A tyrosine, its broad ring available for packing, sits on a strand of the target, a DUF3781 domain-containing protein from Chryseobacterium. The surface around it combines isoleucines and phenylalanines with several acidic side chains. The binder is an antibody Fv, and residues are numbered sequentially along each chain, not by an antibody convention.

Target sequence: MKKNSNTSPELIALTGKTKKEIISILGNKYSENPEGSMIYATRIFFTTKKMFIIFNDHDIVEIVYTE

Starting Fv: VH: QVQLVQSGAEVKKPGASVKVSCKASGYKRSLPGINWVRQAPGQGLEWMGWIIASIGKTDYAQKVQGRVTMTADTSTSTAYMDLRSLRSDDTAVYYCARGRVRNGGFSLDVWGQGTTVTVSS VL: DIVMTQTPLSLSVTPGQPASISCKSSQSLLNINGVNLLYWYLQKPGQPPQLLIYEASNRASGVPDRFSGSGSGTDFTLKISRVEAEDVGIYYCMQSLQMPATFGQGTKVEIK

Every structure here is computed, and every outcome comes from comparing predicted interfaces, not from measurement. Each mutant is judged against the parent sequence, meaning the best design up to that point. The starting Fv has no reliably predicted position on the target.

With heavy-chain Ser30 to Thr and Ile55 to Val in place, predicted binding falls. The first replacement adds a methyl group in CDR-H1 and the second removes one in CDR-H2. Neither parent nor mutant docks convincingly, so contacts cannot explain the decline, and it cannot be assigned to either replacement alone.

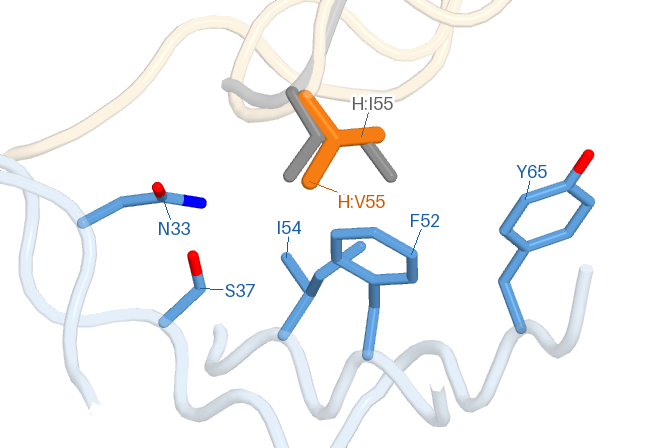
Heavy-chain Ile55 to Val, with the old side chain in gray, the new one in orange, and target Asn33, Ser37, Phe52, Ile54 and Tyr65 in blue. Only one of the repeated predictions is pictured each time, with dashes for its possible hydrogen bonds; some don't hold up in repeat predictions, and the text doesn't count them.

Light-chain Ser96 to Ala, compared with the parent sequence, produces roughly equivalent predicted binding. The alanine, in CDR-L3, makes no consistent contact with the target, and losing the hydroxyl appears to matter little. Serine is retained.

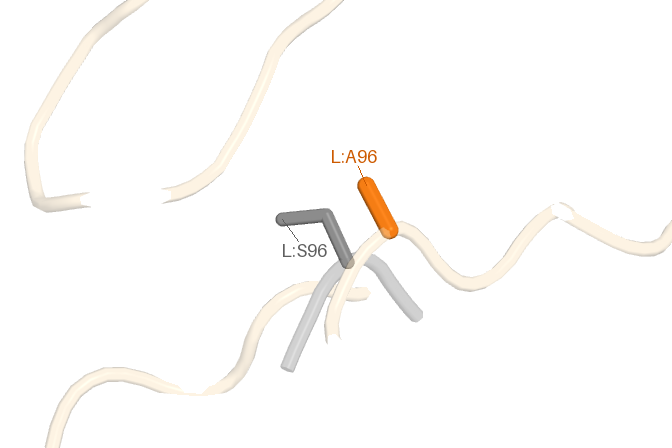
Light-chain Ser96 to Ala, with no target residue near enough to draw.

As a result of heavy-chain Ile55 to Met, computed affinity decreases. Methionine is also hydrophobic, but longer, unbranched and more flexible. Hydrophobicity alone may therefore be insufficient here, although there is no dependable pose against which to check that inference.

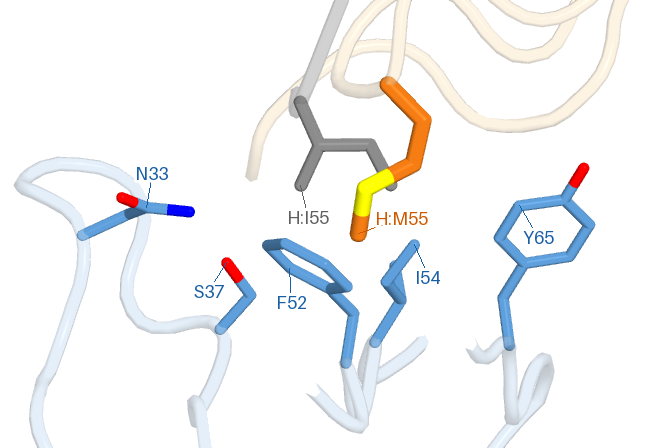
Heavy-chain Ile55 to Met, beside target Phe52, Ile54 and Tyr65.

With heavy-chain Gly99 changed to Asp, modelled binding falls. The replacement restricts the backbone of CDR-H3 and adds a negative charge. Either could be unfavorable, but the placement of the Fv remains uncertain and the cause is unresolved.

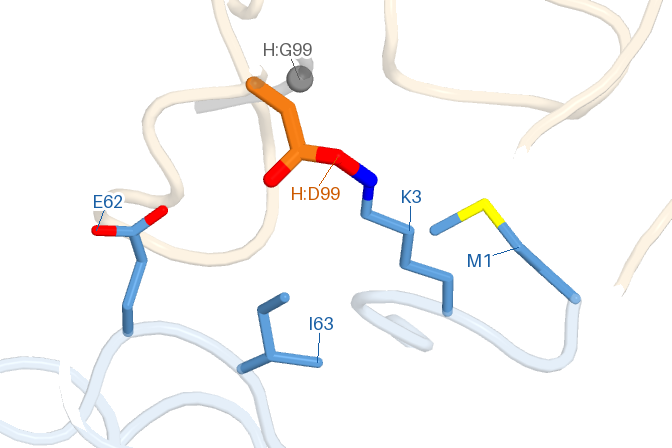
Heavy-chain Gly99 to Asp, with target Met1, Lys3, Glu62 and Ile63.

Light-chain Asn33 to Val produces tighter predicted binding than the parent sequence. The Fv now adopts a defined pose, in which this CDR-L1 valine rests against Pro9 and Ile12 in a helical part of the target. Both offer hydrocarbon surfaces, which plausibly suit a small nonpolar side chain better than an amide. This mutant becomes the parent sequence.

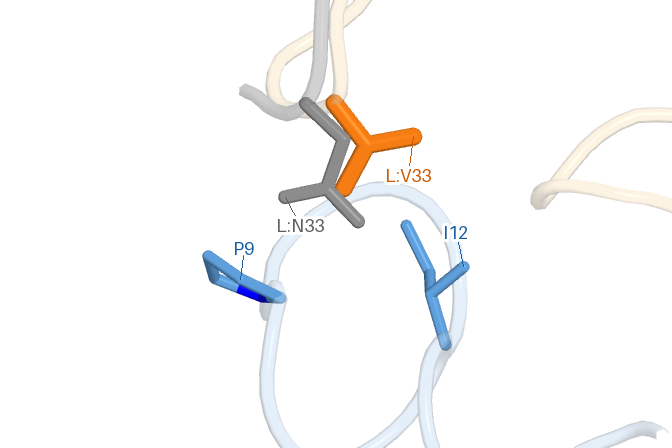
Light-chain Asn33 to Val, beside target Pro9 and Ile12.

As a result of heavy-chain Thr58 to Phe, predicted affinity decreases sharply. The threonine has no persistent target contact, yet the mutant loses its defined pose. Direct contacts do not explain this, though a bulky ring might disturb neighboring parts of CDR-H2.

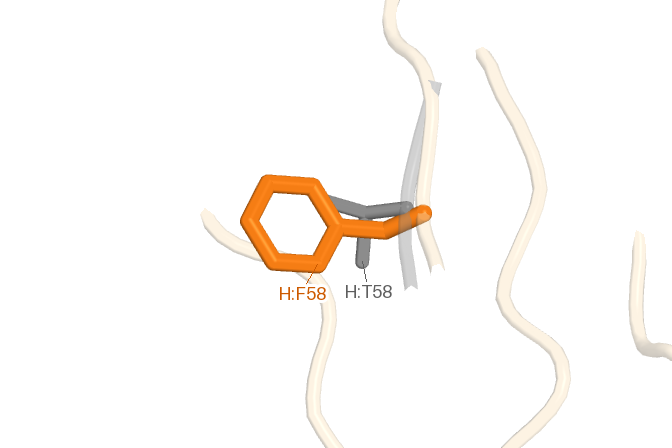
Heavy-chain Thr58 to Phe, overlaid on the parent pose, with no target residue close enough to show.

With heavy-chain Ile52 to Met in place, computed binding falls steeply. In the parent, this CDR-H2 isoleucine lies against the target strand residues Ile63 and Tyr65, whereas the mutant cannot be placed reliably. A compact, branched side chain probably fits that surface in a way that flexible methionine does not.

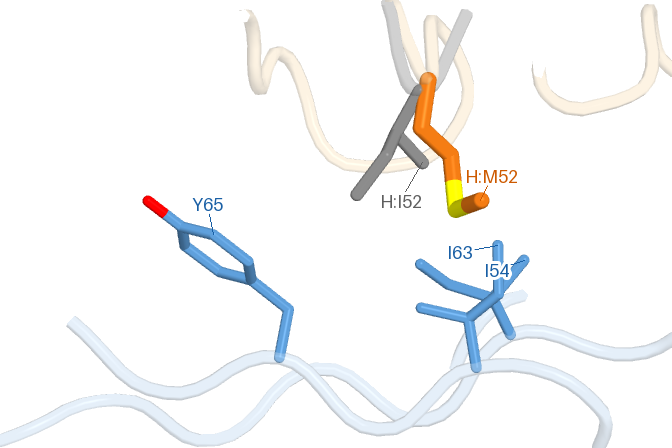
Heavy-chain Ile52 to Met, overlaid on the parent pose beside target Ile54, Ile63 and Tyr65.

Heavy-chain Arg29 to Ser, set against the parent sequence, produces far looser predicted binding. The CDR-H1 arginine forms a salt bridge with target Asp59 and hydrogen bonds to the target backbone at Glu35 and Asn56. It also lies along target Phe55, Asn56 and Asp57, and its own backbone bonds to the last of these. Serine has neither the reach nor the charge to reproduce most of this network, which likely explains why the docking becomes uncertain.

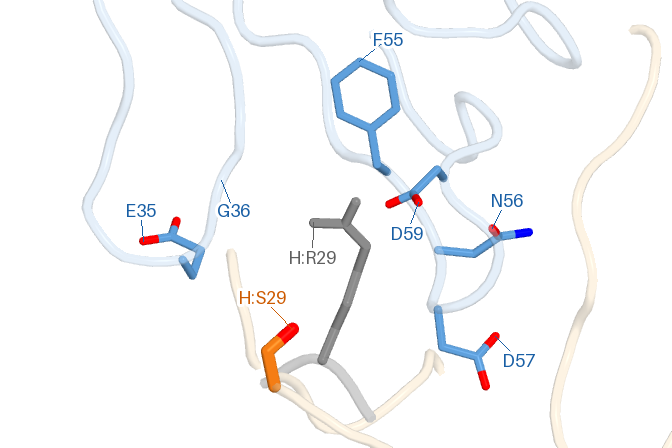
Heavy-chain Arg29 to Ser, among target Glu35, Phe55, Asn56, Asp57 and Asp59.

As a result of heavy-chain Ile52 to Pro, modelled affinity decreases greatly. The packing against target Ile63 and Tyr65 gives way to an unsettled pose. Proline, like methionine, is nonpolar but lacks the shape of isoleucine, and it may also distort the backbone.

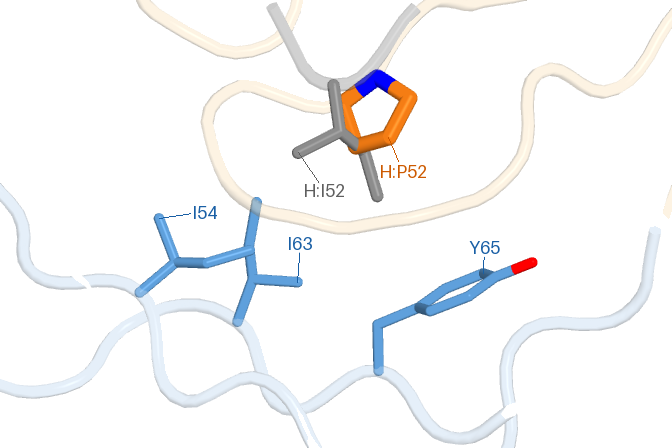
Heavy-chain Ile52 to Pro, superimposed on the parent pose with target Ile54, Ile63 and Tyr65.

With heavy-chain Ser54 to Arg and Lys57 to Phe together, predicted binding falls a long way. In the parent, the serine touches target Glu35 and the lysine lies against target Tyr65. An arginine near an acid and a ring near a tyrosine look complementary, but no convincing complex results. Crowding is one possible cause, and the two effects cannot be separated.

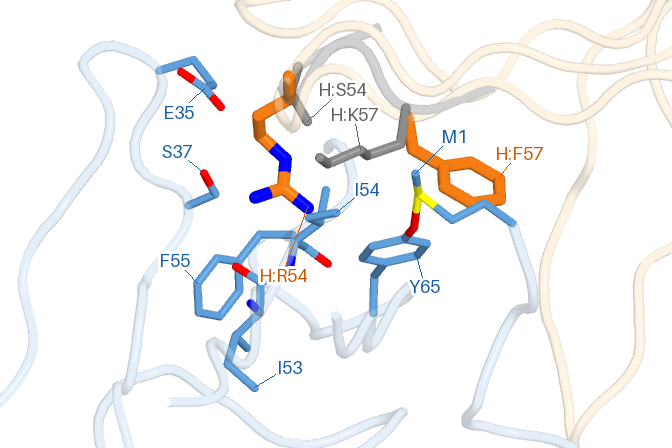
Heavy-chain Ser54 to Arg and Lys57 to Phe, overlaid on the parent pose near target Glu35, Ser37, Ile54 and Tyr65.

Heavy-chain Lys57 to Leu produces much looser computed binding than the parent sequence. Leucine might be expected to imitate the contact of lysine with target Tyr65, but the Fv again lacks a clear position. Both mutants with a hydrophobic residue here fare poorly, suggesting that the length or charge of lysine matters.

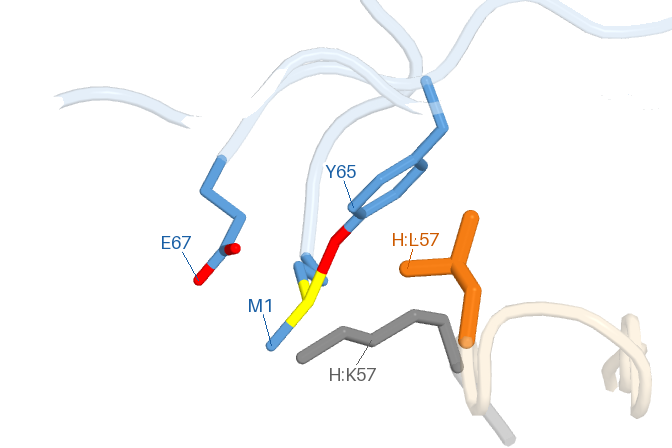
Heavy-chain Lys57 to Leu, superimposed on the parent pose with target Met1, Tyr65 and Glu67.

As a result of heavy-chain Ala53 to Pro and light-chain Ile32 to Val, predicted affinity increases. Neither alanine nor proline holds a steady target contact, while the valine keeps the contact of isoleucine with target Pro9 and adds Thr7. Elsewhere, heavy-chain Tyr27 gains packing against target Asn56 and a hydrogen bond to the backbone of target Asp57, and heavy-chain Pro32 meets target Glu62. A stiffer CDR-H2 or a smaller CDR-L1 side chain could let the Fv settle differently, but neither is tested alone. Both replacements are carried forward.

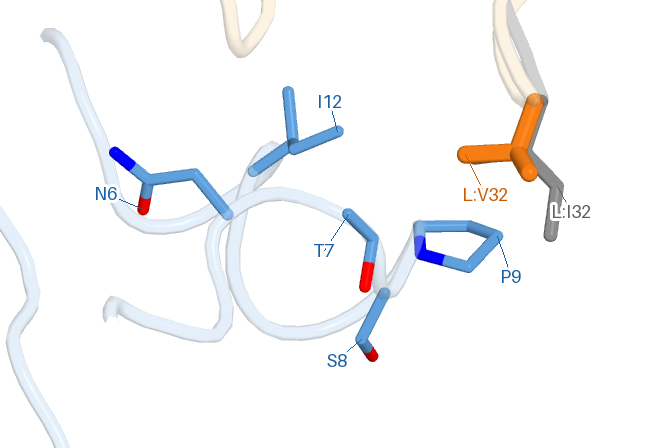
Light-chain Ile32 to Val, beside target Asn6, Thr7, Ser8, Pro9 and Ile12.

With heavy-chain Trp50 to Tyr and Ile52 to Tyr in place, modelled binding falls sharply. The parent tryptophan contacts target Met1 and Ile63, and the isoleucine sits against target Ile54, Ile63 and Tyr65. The mutant has no trustworthy pose. This is consistent with a strict shape requirement at heavy-chain position 52, although losing the tryptophan may also contribute.

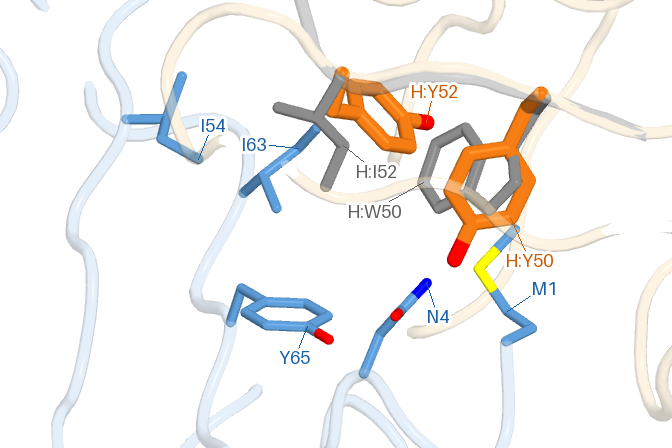
Heavy-chain Trp50 to Tyr and Ile52 to Tyr, overlaid on the parent pose near target Met1, Ile54, Ile63 and Tyr65.

Heavy-chain Gly33 to Leu, compared with the parent sequence, produces far tighter predicted binding. Glycine only grazes target Ile63, whereas leucine packs against it, apparently filling a gap beside a hydrophobic side chain. Heavy-chain Trp50 exchanges its contact with target Ile63 for one with Tyr65, and heavy-chain Ser54 gains a hydrogen bond to target Ser37. The improvement comes despite the loss of the bond from heavy-chain Arg29 to the backbone of target Glu35, and of the contact between light-chain Met99 and target Met1. The leucine joins the parent sequence.

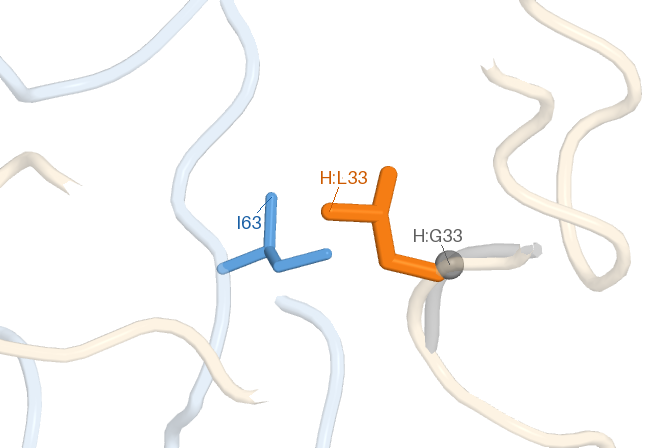
Heavy-chain Gly33 to Leu, beside target Ile63.

After heavy-chain Asp59 to Tyr, computed affinity holds about level. A salt bridge with target Lys3 becomes a packing contact with the same residue. Heavy-chain Arg100 also loses its salt bridge to target Glu62, and heavy-chain Gly104 its backbone hydrogen bond to target Asn6. The new packing may offset these losses, but it brings no clear advantage and aspartate stays.

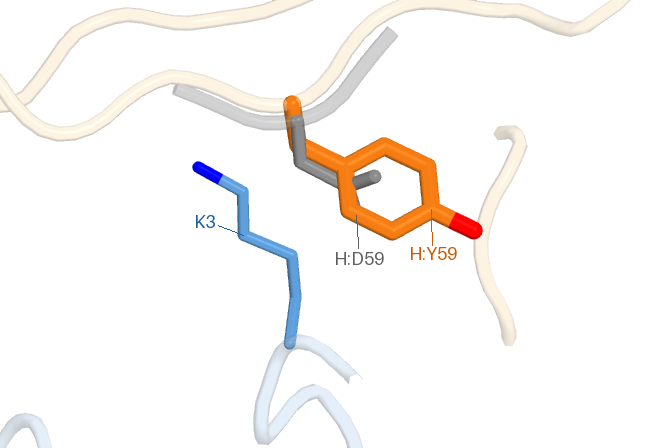
Heavy-chain Asp59 to Tyr, beside target Lys3.

With heavy-chain Ile55 to Glu in place, predicted binding falls. Isoleucine lies against target Phe52 and Tyr65. Glutamate keeps both contacts, adds target Ile54 and forms hydrogen bonds to target Asn33 and Ser37. Heavy-chain Arg29 regains its bond to the backbone of target Glu35 but stops packing against Asn56. Heavy-chain Trp50 also parts from target Tyr65, and heavy-chain Thr74 loses a hydrogen bond to target Glu35. The new bonds probably fail to repay these losses and the cost of drawing a charge out of water onto a hydrophobic patch, so isoleucine remains.

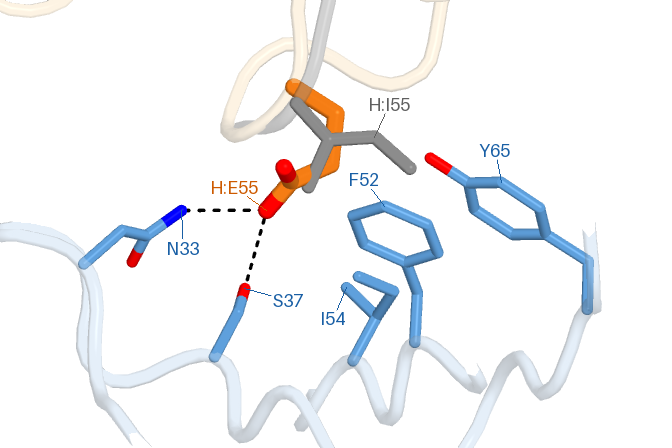
Heavy-chain Ile55 to Glu, among target Asn33, Ser37, Phe52, Ile54 and Tyr65.

The best design overall combines heavy-chain Gly33 to Leu and Ala53 to Pro with light-chain Ile32 to Val and Asn33 to Val. Its interface is modelled with confidence, and its predicted binding is far stronger than that of the starting Fv.

Final Fv: VH: QVQLVQSGAEVKKPGASVKVSCKASGYKRSLPLINWVRQAPGQGLEWMGWIIPSIGKTDYAQKVQGRVTMTADTSTSTAYMDLRSLRSDDTAVYYCARGRVRNGGFSLDVWGQGTTVTVSS VL: DIVMTQTPLSLSVTPGQPASISCKSSQSLLNVVGVNLLYWYLQKPGQPPQLLIYEASNRASGVPDRFSGSGSGTDFTLKISRVEAEDVGIYYCMQSLQMPATFGQGTKVEIK

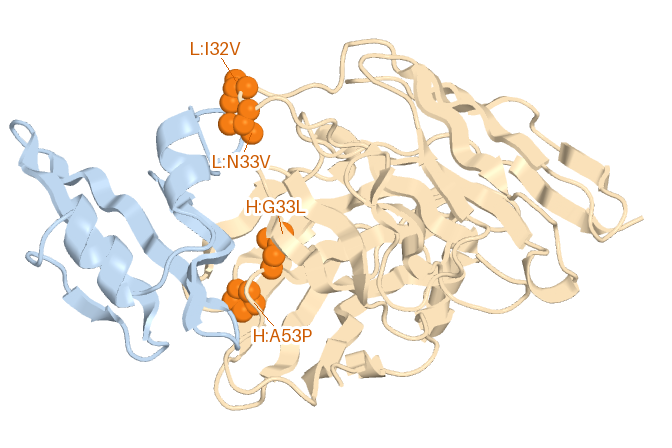
The whole final complex, with the target in pale blue, the binder in pale orange and side chains that differ from the start as orange spheres.

The predictions favor a binder that covers target Phe52, Ile54, Ile63 and Tyr65 with closely fitting hydrophobic side chains: leucine at heavy-chain position 33 and isoleucines at 52 and 55, accompanied by heavy-chain Trp50. A second nonpolar patch, target Pro9 and Ile12, favors valine over asparagine at light-chain position 33. Heavy-chain Pro53 and light-chain Val32 are supported only as a pair.

Around these patches, the models pair long basic side chains with the acids of the target. Heavy-chain Arg29 engages target Asp59 and the nearby backbone, and heavy-chain Lys57 lies against target Phe52 and Tyr65 while reaching Glu67 in the final complex. Heavy-chain Arg100 pairs with target Glu62, although no replacement tests it directly. Heavy-chain position 59 tolerates tyrosine, and light-chain position 96 tolerates alanine in the starting Fv. In the heavy chain, the predictions argue against shortening Arg29, making Lys57 hydrophobic, reshaping Ile52, placing a bulky ring at position 58, or introducing an acid at position 55 or 99.